The target is a DUF6953 family protein from Pseudomonadota: MKATASDAAAWMKNFIESNAILYQEVAVGEIIRQFGDHLSTVNSNGNLAISAAVLKVFNTITGNDVVWVRSERMWRKRQPYDSPGRQQP

The starting binder is an antibody Fv: VH: QVQLQQSGSELVRPGASVKLSCKASGYTFTSYGIHWVKQRPGQGLEWIGTIYPKKGRKYYDEKFKNKATLTVDTSSSTAFMQLSSLTSEDSAVYFCTRETVASGGLIGLDYWGQGTLVTVSA VL: QAVVTQESALTTSPGETVTLTCRSSTGAVGDYNYANWVQEKPDHFFTGLIGDTNKRFPGVPARFSGSLIGHKAALTITGAQTEDESVYFCALDEFNPWVFGGGTKLTVL

Co-folded model of the target and the binder:
Amino acid sequence: MKATASDAAAWMKNFIESNAILYQEVAVGEIIRQFGDHLSTVNSNGNLAISAAVLKVFNTITGNDVVWVRSERMWRKRQPYDSPGRQQP
Amino acid sequence: QVQLQQSGSELVRPGASVKLSCKASGYTFTSYGIHWVKQRPGQGLEWIGTIYPKKGRKYYDEKFKNKATLTVDTSSSTAFMQLSSLTSEDSAVYFCTRETVASGGLIGLDYWGQGTLVTVSA
Amino acid sequence: QAVVTQESALTTSPGETVTLTCRSSTGAVGDYNYANWVQEKPDHFFTGLIGDTNKRFPGVPARFSGSLIGHKAALTITGAQTEDESVYFCALDEFNPWVFGGGTKLTVL
Repeated sequence: MKATASDAAAWMKNFIESNAILYQEVAVGEIIRQFGDHLSTVNSNGNLAISAAVLKVFNTITGNDVVWVRSERMWRKRQPYDSPGRQQP
Repeated sequence: QVQLQQSGSELVRPGASVKLSCKASGYTFTSYGIHWVKQRPGQGLEWIGTIYPKKGRKYYDEKFKNKATLTVDTSSSTAFMQLSSLTSEDSAVYFCTRETVASGGLIGLDYWGQGTLVTVSA
Repeated sequence: QAVVTQESALTTSPGETVTLTCRSSTGAVGDYNYANWVQEKPDHFFTGLIGDTNKRFPGVPARFSGSLIGHKAALTITGAQTEDESVYFCALDEFNPWVFGGGTKLTVL
């Protein structure tokens, strides 16, 4: 039985809860290793990325509590200084 | 008032290098990412890479990571892209564009430079 | 590699409503792709219209709206005007980089 998008998304959430920060490159490597490459994709720049299905579930289960820091390509818990929305500079 | 003013057209020989500039005005340069985009005639737009001036973080499309080098000079509010080992495939118009990440979740490419034509000719 | 597909050309008339679409080869377009719409006018004059799927950049006329329709991003022009004759590109965010579509040439007759 193949691992699901929910399995990978839950792992991402738990990683952030335990470690505070999750870099995208760490996430994609661990998702492939732990759950399989069907939960990854190759983006337009030729790099491995997390599948849309995983990210959809991840965004749902983390809601407003987790932000994406674009300049650092990482997720972390929302902080008081963050602006509204999941995307941060 | 936001402007991205790009350097003038370039006519260069194969194998040479060229350095394009993108001077920003009308906003706080270090607060926004700068993306570089390639447009060949009759082709769509192709993302090359991004630089975030605050910490100098840079990210490239895999096809361009050995072709393009992105830098900034924060004192002059200018972003640069150097293209190396030029071939005819590099003949294109190159744009810089600003990435906004605004309150309320607005994210996107709001302001664009006028483009710089690079022609690689033997 | 991801491919973002748009209609190559569409024709409309002043006052009509027209919808341009943007599809991804990697799957359904969602809000996590932060769909952008960019207008190219003659002499490589590019202007951002829509970001984050459905949010207009400041100064963009209200007749431009963005949405998700049937697994695609969509740009709708409600009451098209002659000055809207342009090429429109969509761009989808796949975590730095933006993947651009081929552009839709809109003719307003």

The site includes the target's S44–N45 loop, a largely charged stretch from R70 to R73, and a patch around L55 and W68. Binder residues carry the prefix VH or VL and are numbered sequentially along each chain; unprefixed residues belong to the target. All structures and outcomes here are computed predictions, not laboratory measurements. Each step is compared with the reference, the best design so far, and a substitution is carried forward only where stated.

## Step 1: VH Y59->N

VH Y59, in CDR-H2, hydrogen-bonds to the S71 backbone and rests against R73. Once it becomes asparagine, the binder is predicted to grip more loosely than the reference. Contact with R73 survives but the bond does not, probably because asparagine is too short.

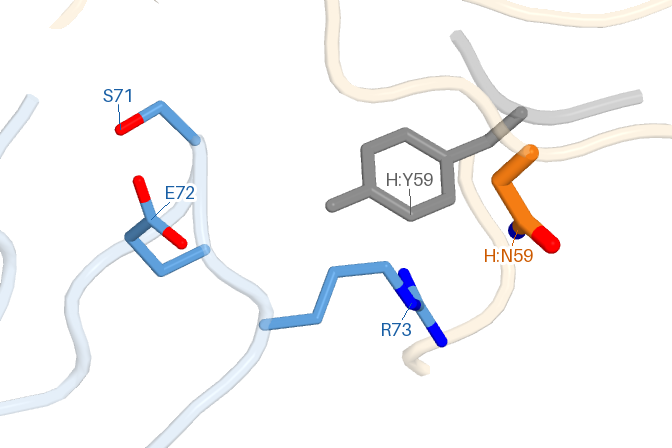
VH Y59->N near S71, E72 and R73, with the old side chain gray, the new one orange and target residues blue. Here and below, any dashes link polar atoms that lie close in one sampled model; the description keeps to bonds found in a majority of the models.

## Step 2: VH R57->Y

VH R57, also in CDR-H2, forms a salt bridge with E72. In silico, tyrosine here should lower affinity. The ring still meets E72 but cannot pair with its charge, which likely accounts for the loss.

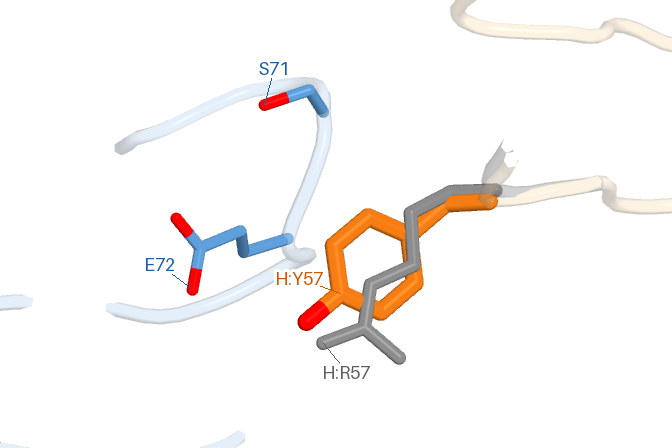
VH R57->Y beside S71 and E72.

## Step 3: VL F95->N

VL F95, in CDR-L3, lies against L55, W68 and W75, and its backbone bonds to R73. The asparagine variant is modelled as equivalent to the reference. It keeps only the L55 contact, suggesting that the aromatic packing contributes less than its extent implies.

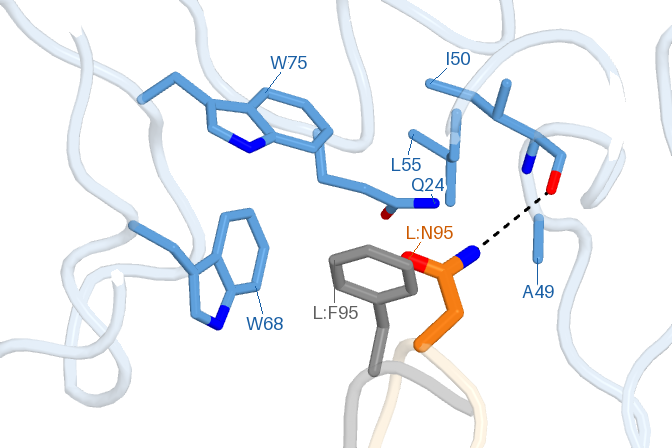
VL F95->N with L55, W68 and W75.

## Step 4: VL N96->G

VL N96 only grazes N45 and R73. With glycine there, predicted affinity appears higher, and the variant becomes the reference. Glycine itself hardly meets R73, but VL E94 gains a hydrogen bond to S44. Removing the side chain may let CDR-L3 settle more favorably.

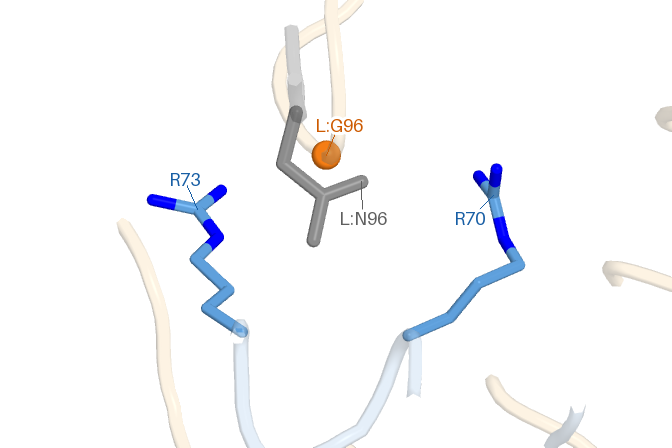
VL N96->G near R70 and R73.

## Step 5: VH R57->F

Phenylalanine replaces the arginine that pairs with E72. After this substitution, the binder is expected to hold the target far more loosely. No reliable pose emerges, so new contacts cannot be read, although loss of the positive charge would fit both aromatic replacements.

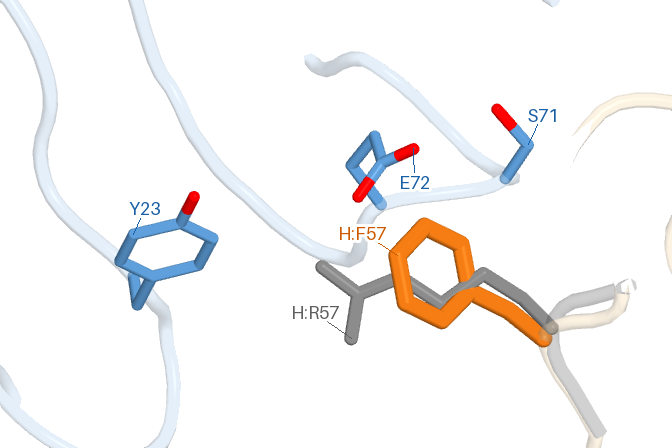
VH R57->F laid onto the reference pose, near Y23, S71 and E72.

## Step 6: VH A102->E

VH A102, in CDR-H3, makes no lasting contact with the target. By computation, glutamate here should lower affinity sharply. It finds no steady partner either, while VL E94 loses a bond to S44 and VL F95 leaves W68. Local contacts do not explain the penalty, which may be indirect.

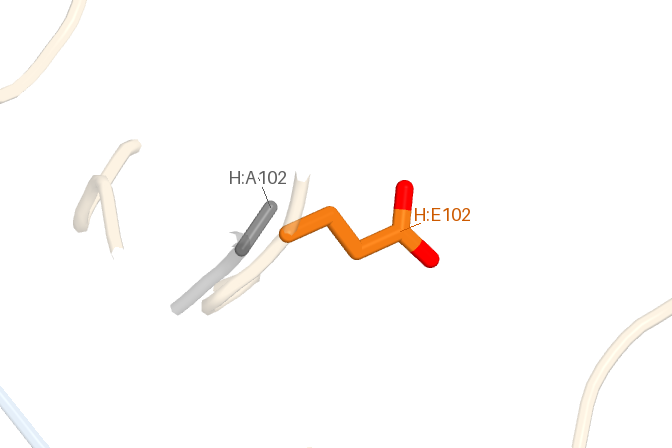
VH A102->E, with no target residue close enough to draw.

## Step 7: VH Y59->N

The tyrosine that bonds to the S71 backbone and touches R73 again becomes asparagine, now alongside VL G96. The variant behaves in the model as a severely compromised binder. Its placement is too uncertain to interpret, but the result again suggests a need for tyrosine's reach.

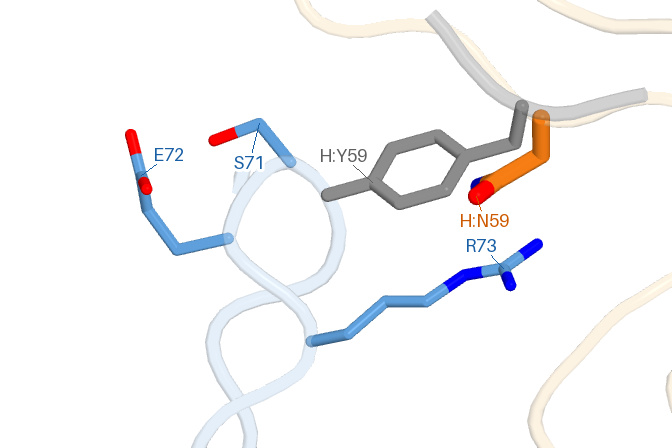
VH Y59->N superimposed on the reference pose, with S71, E72 and R73.

## Step 8: VL W98->Y

VL W98, in CDR-L3, only brushes R70. The tyrosine variant's computed affinity is higher, and it becomes the reference. The new residue's backbone bonds to N45, and further hydrogen bonds join VH Y59 to E72, VH Y60 to N47 and VH E62 to N45. The smaller ring plausibly lets both chains seat better, despite some lost packing on L55 and N45.

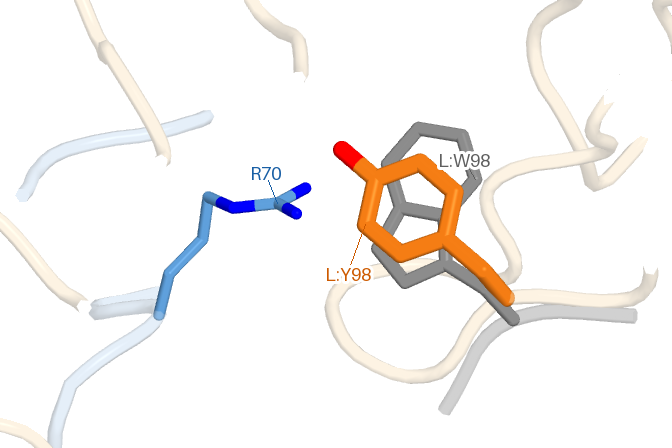
VL W98->Y beside R70.

## Step 9: VL V99->I

VL V99 sits against S44 at the end of CDR-L3. With isoleucine in place, the binder is predicted to grip about as tightly as the reference. The S44 contact persists, and the extra methyl group apparently adds nothing.

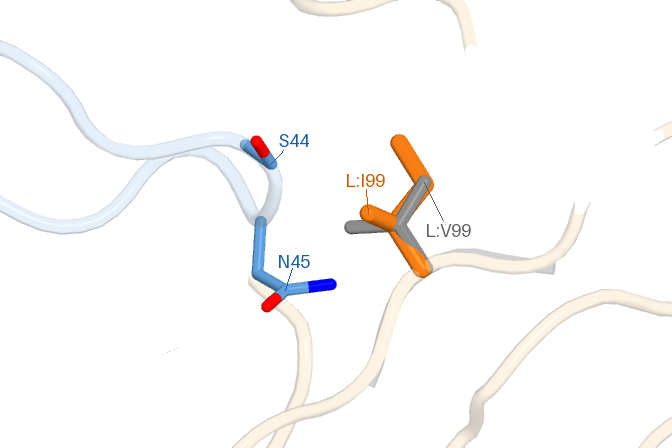
VL V99->I near S44 and N45.

## Step 10: VL P97->M

VL P97 makes only glancing contact with N45 and R73. In silico, methionine should leave affinity essentially unaltered. It packs more fully on both, while hydrogen bonds elsewhere are gained and lost. Added nonpolar contact seems to bring no net benefit beside these polar residues.

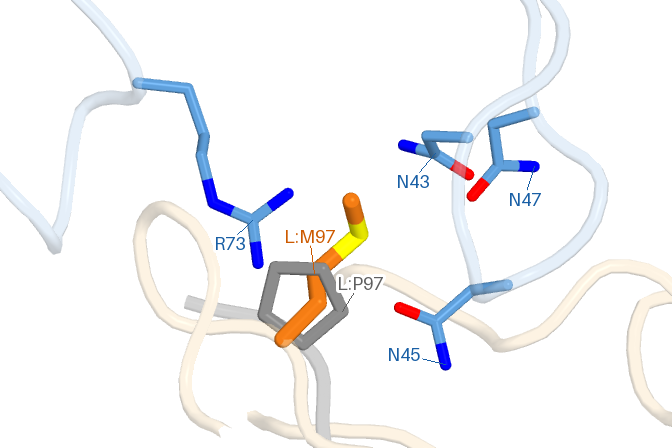
VL P97->M among N43, N45, N47 and R73.

## Step 11: VL G96->L

VL G96 lies at the fringe of R70 and R73. The leucine variant is modelled as a much poorer binder. Leucine reaches R73, but VH Y59 loses its bond to E72, VH Y60 its bond to N47, and VL Y32 its packing on K56. Bulk here probably shifts the wider interface, consistent with glycine also outperforming asparagine.

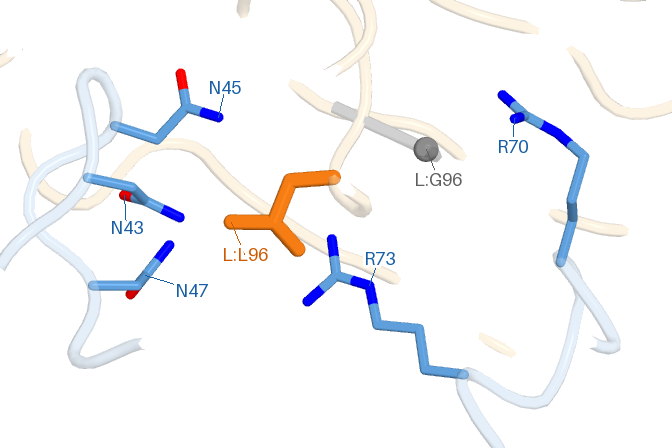
VL G96->L with N45, N47, R70 and R73.

## Step 12: VL P97->D

Aspartate replaces the proline that skims N45 and R73. Predicted affinity appears higher, and this variant becomes the reference. VL D97 forms a salt bridge with R73, while VH K65 gains a bond to N47 and VL A2 a backbone bond to S44. Since methionine brings no gain, charge pairing is a likelier cause than the removal of proline.

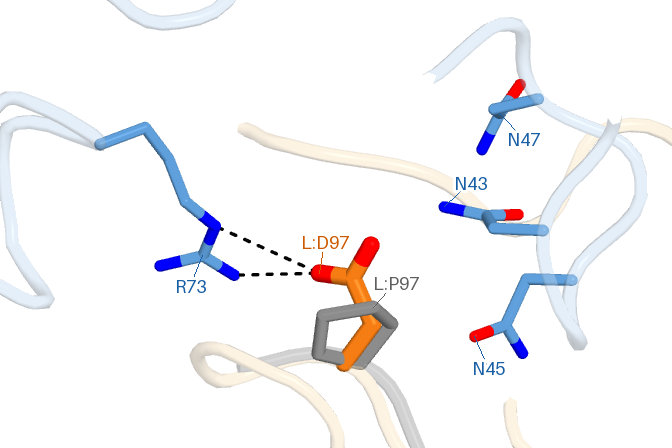
VL P97->D among N43, N45, N47 and R73.

## Step 13: VL Y32->V

VL Y32, in CDR-L1, covers A52, L55 and K56 and bonds to the K56 backbone. Once it becomes valine, the expected grip is about that of the reference. Valine touches only A52, so extensive contact with this helix seems dispensable, though a new contact between VL F95 and W75 may compensate.

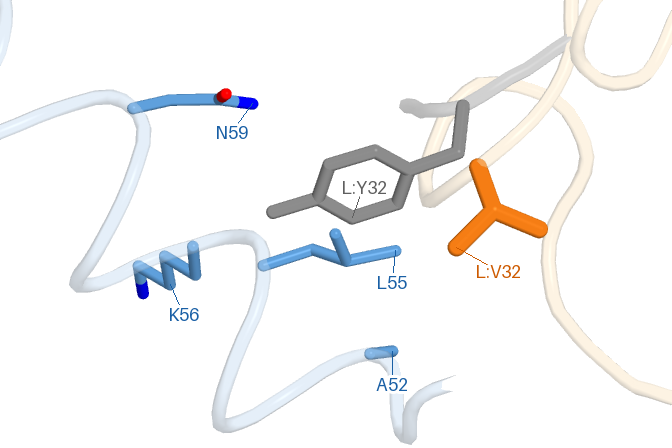
VL Y32->V facing A52, L55, K56 and N59.

## Step 14: VH Y52->L

VH Y52, in CDR-H2, leans on S71 and hydrogen-bonds to R73. By computation, leucine should reduce affinity greatly. It keeps the S71 contact but cannot bond to R73, and VH Y59 loses its bonds to S71 and E72. Tyrosine may therefore both engage the target and hold its neighbor in register.

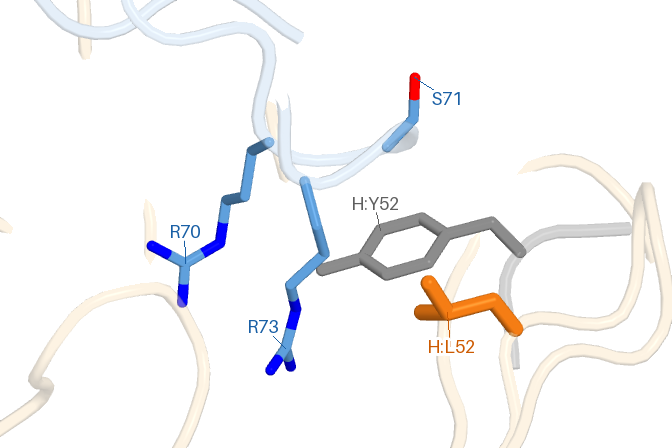
VH Y52->L near R70, S71 and R73.

## Step 15: VH Y52->N

The same tyrosine, touching S71 and R73, now becomes asparagine. In the model, this variant behaves as a weakened binder. Asparagine bonds to E72 and the S71 backbone, but the R73 bond disappears and VH Y59 parts from S71. New polar contacts seem to replace the ring's role only in part.

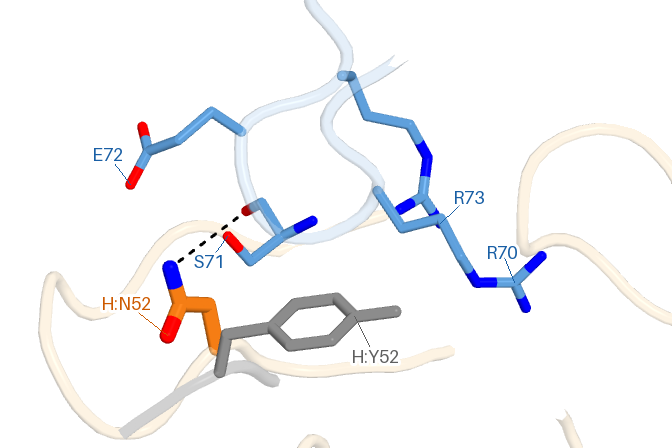
VH Y52->N with R70, S71, E72 and R73.

## Step 16: VL D97->A

VL D97 holds a salt bridge to R73. The alanine variant's computed affinity is lower than that of the reference. Alanine scarcely reaches N45 or R73 and other contacts are unchanged, which supports the charge pair as the source of aspartate's advantage.

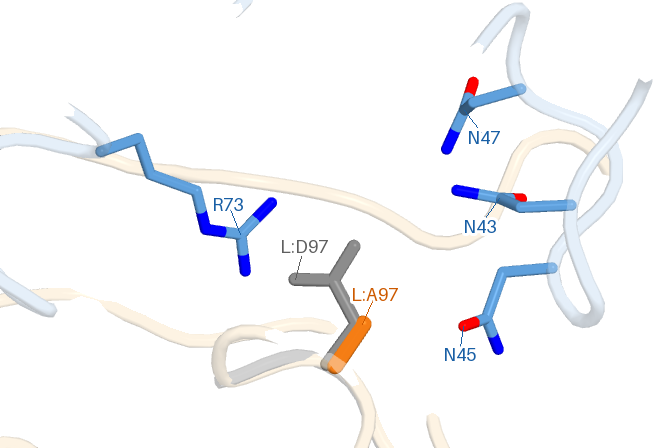
VL D97->A among N43, N45, N47 and R73.

## Step 17: VH V101->A

VH V101, in CDR-H3, contacts R70, Q88 and P89. With alanine there, the binder is predicted to hold on about as tightly as the reference. Of these contacts only P89 remains, suggesting that valine's additional packing matters little.

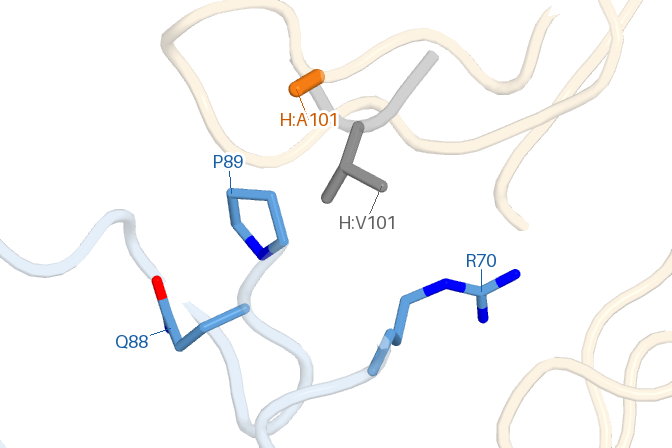
VH V101->A near R70, Q88 and P89.

## The resulting design

The best design is the reference from step 12, which carries VL N96->G, VL P97->D and VL W98->Y and is predicted to bind far better than the start: VH: QVQLQQSGSELVRPGASVKLSCKASGYTFTSYGIHWVKQRPGQGLEWIGTIYPKKGRKYYDEKFKNKATLTVDTSSSTAFMQLSSLTSEDSAVYFCTRETVASGGLIGLDYWGQGTLVTVSA VL: QAVVTQESALTTSPGETVTLTCRSSTGAVGDYNYANWVQEKPDHFFTGLIGDTNKRFPGVPARFSGSLIGHKAALTITGAQTEDESVYFCALDEFGDYVFGGGTKLTVL

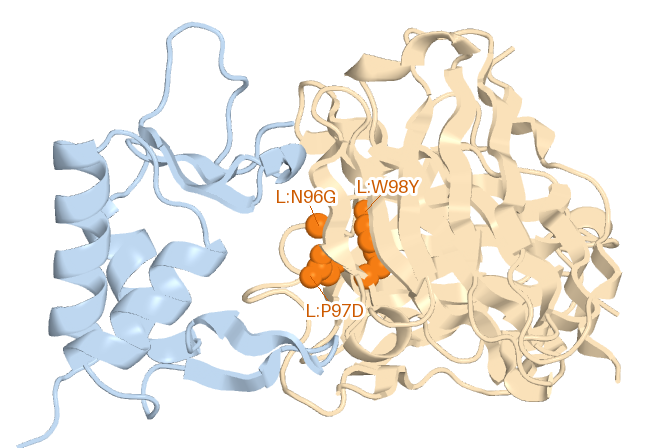
The final complex, with the target pale blue, the binder pale orange and side chains that differ from the start as orange spheres.

The final interface is modelled with confidence, and the predictions favor a binder that complements the R70–R73 stretch. In CDR-H2, this means a positive VH R57 opposite E72, with VH Y52 and VH Y59 supplying both ring packing and hydrogen bonds. In CDR-L3, it means glycine at VL 96, aspartate at VL 97 opposite R73, and tyrosine at VL 98, which in the final model bonds to N45 and R70. VH E99 and VL D93 also pair with R70, and framework residues line S44–N47, though no substitution tests them.

Packing by VL Y32, VL F95 or VH V101 can be trimmed singly at little predicted cost, and extra nonpolar bulk at VL 97 or VL 99 offers no evident gain. The predictions disfavor exchanging VH R57 for a neutral ring, shortening either CDR-H2 tyrosine, removing the charge of VL D97, adding bulk at VL 96, or placing glutamate at VH 102.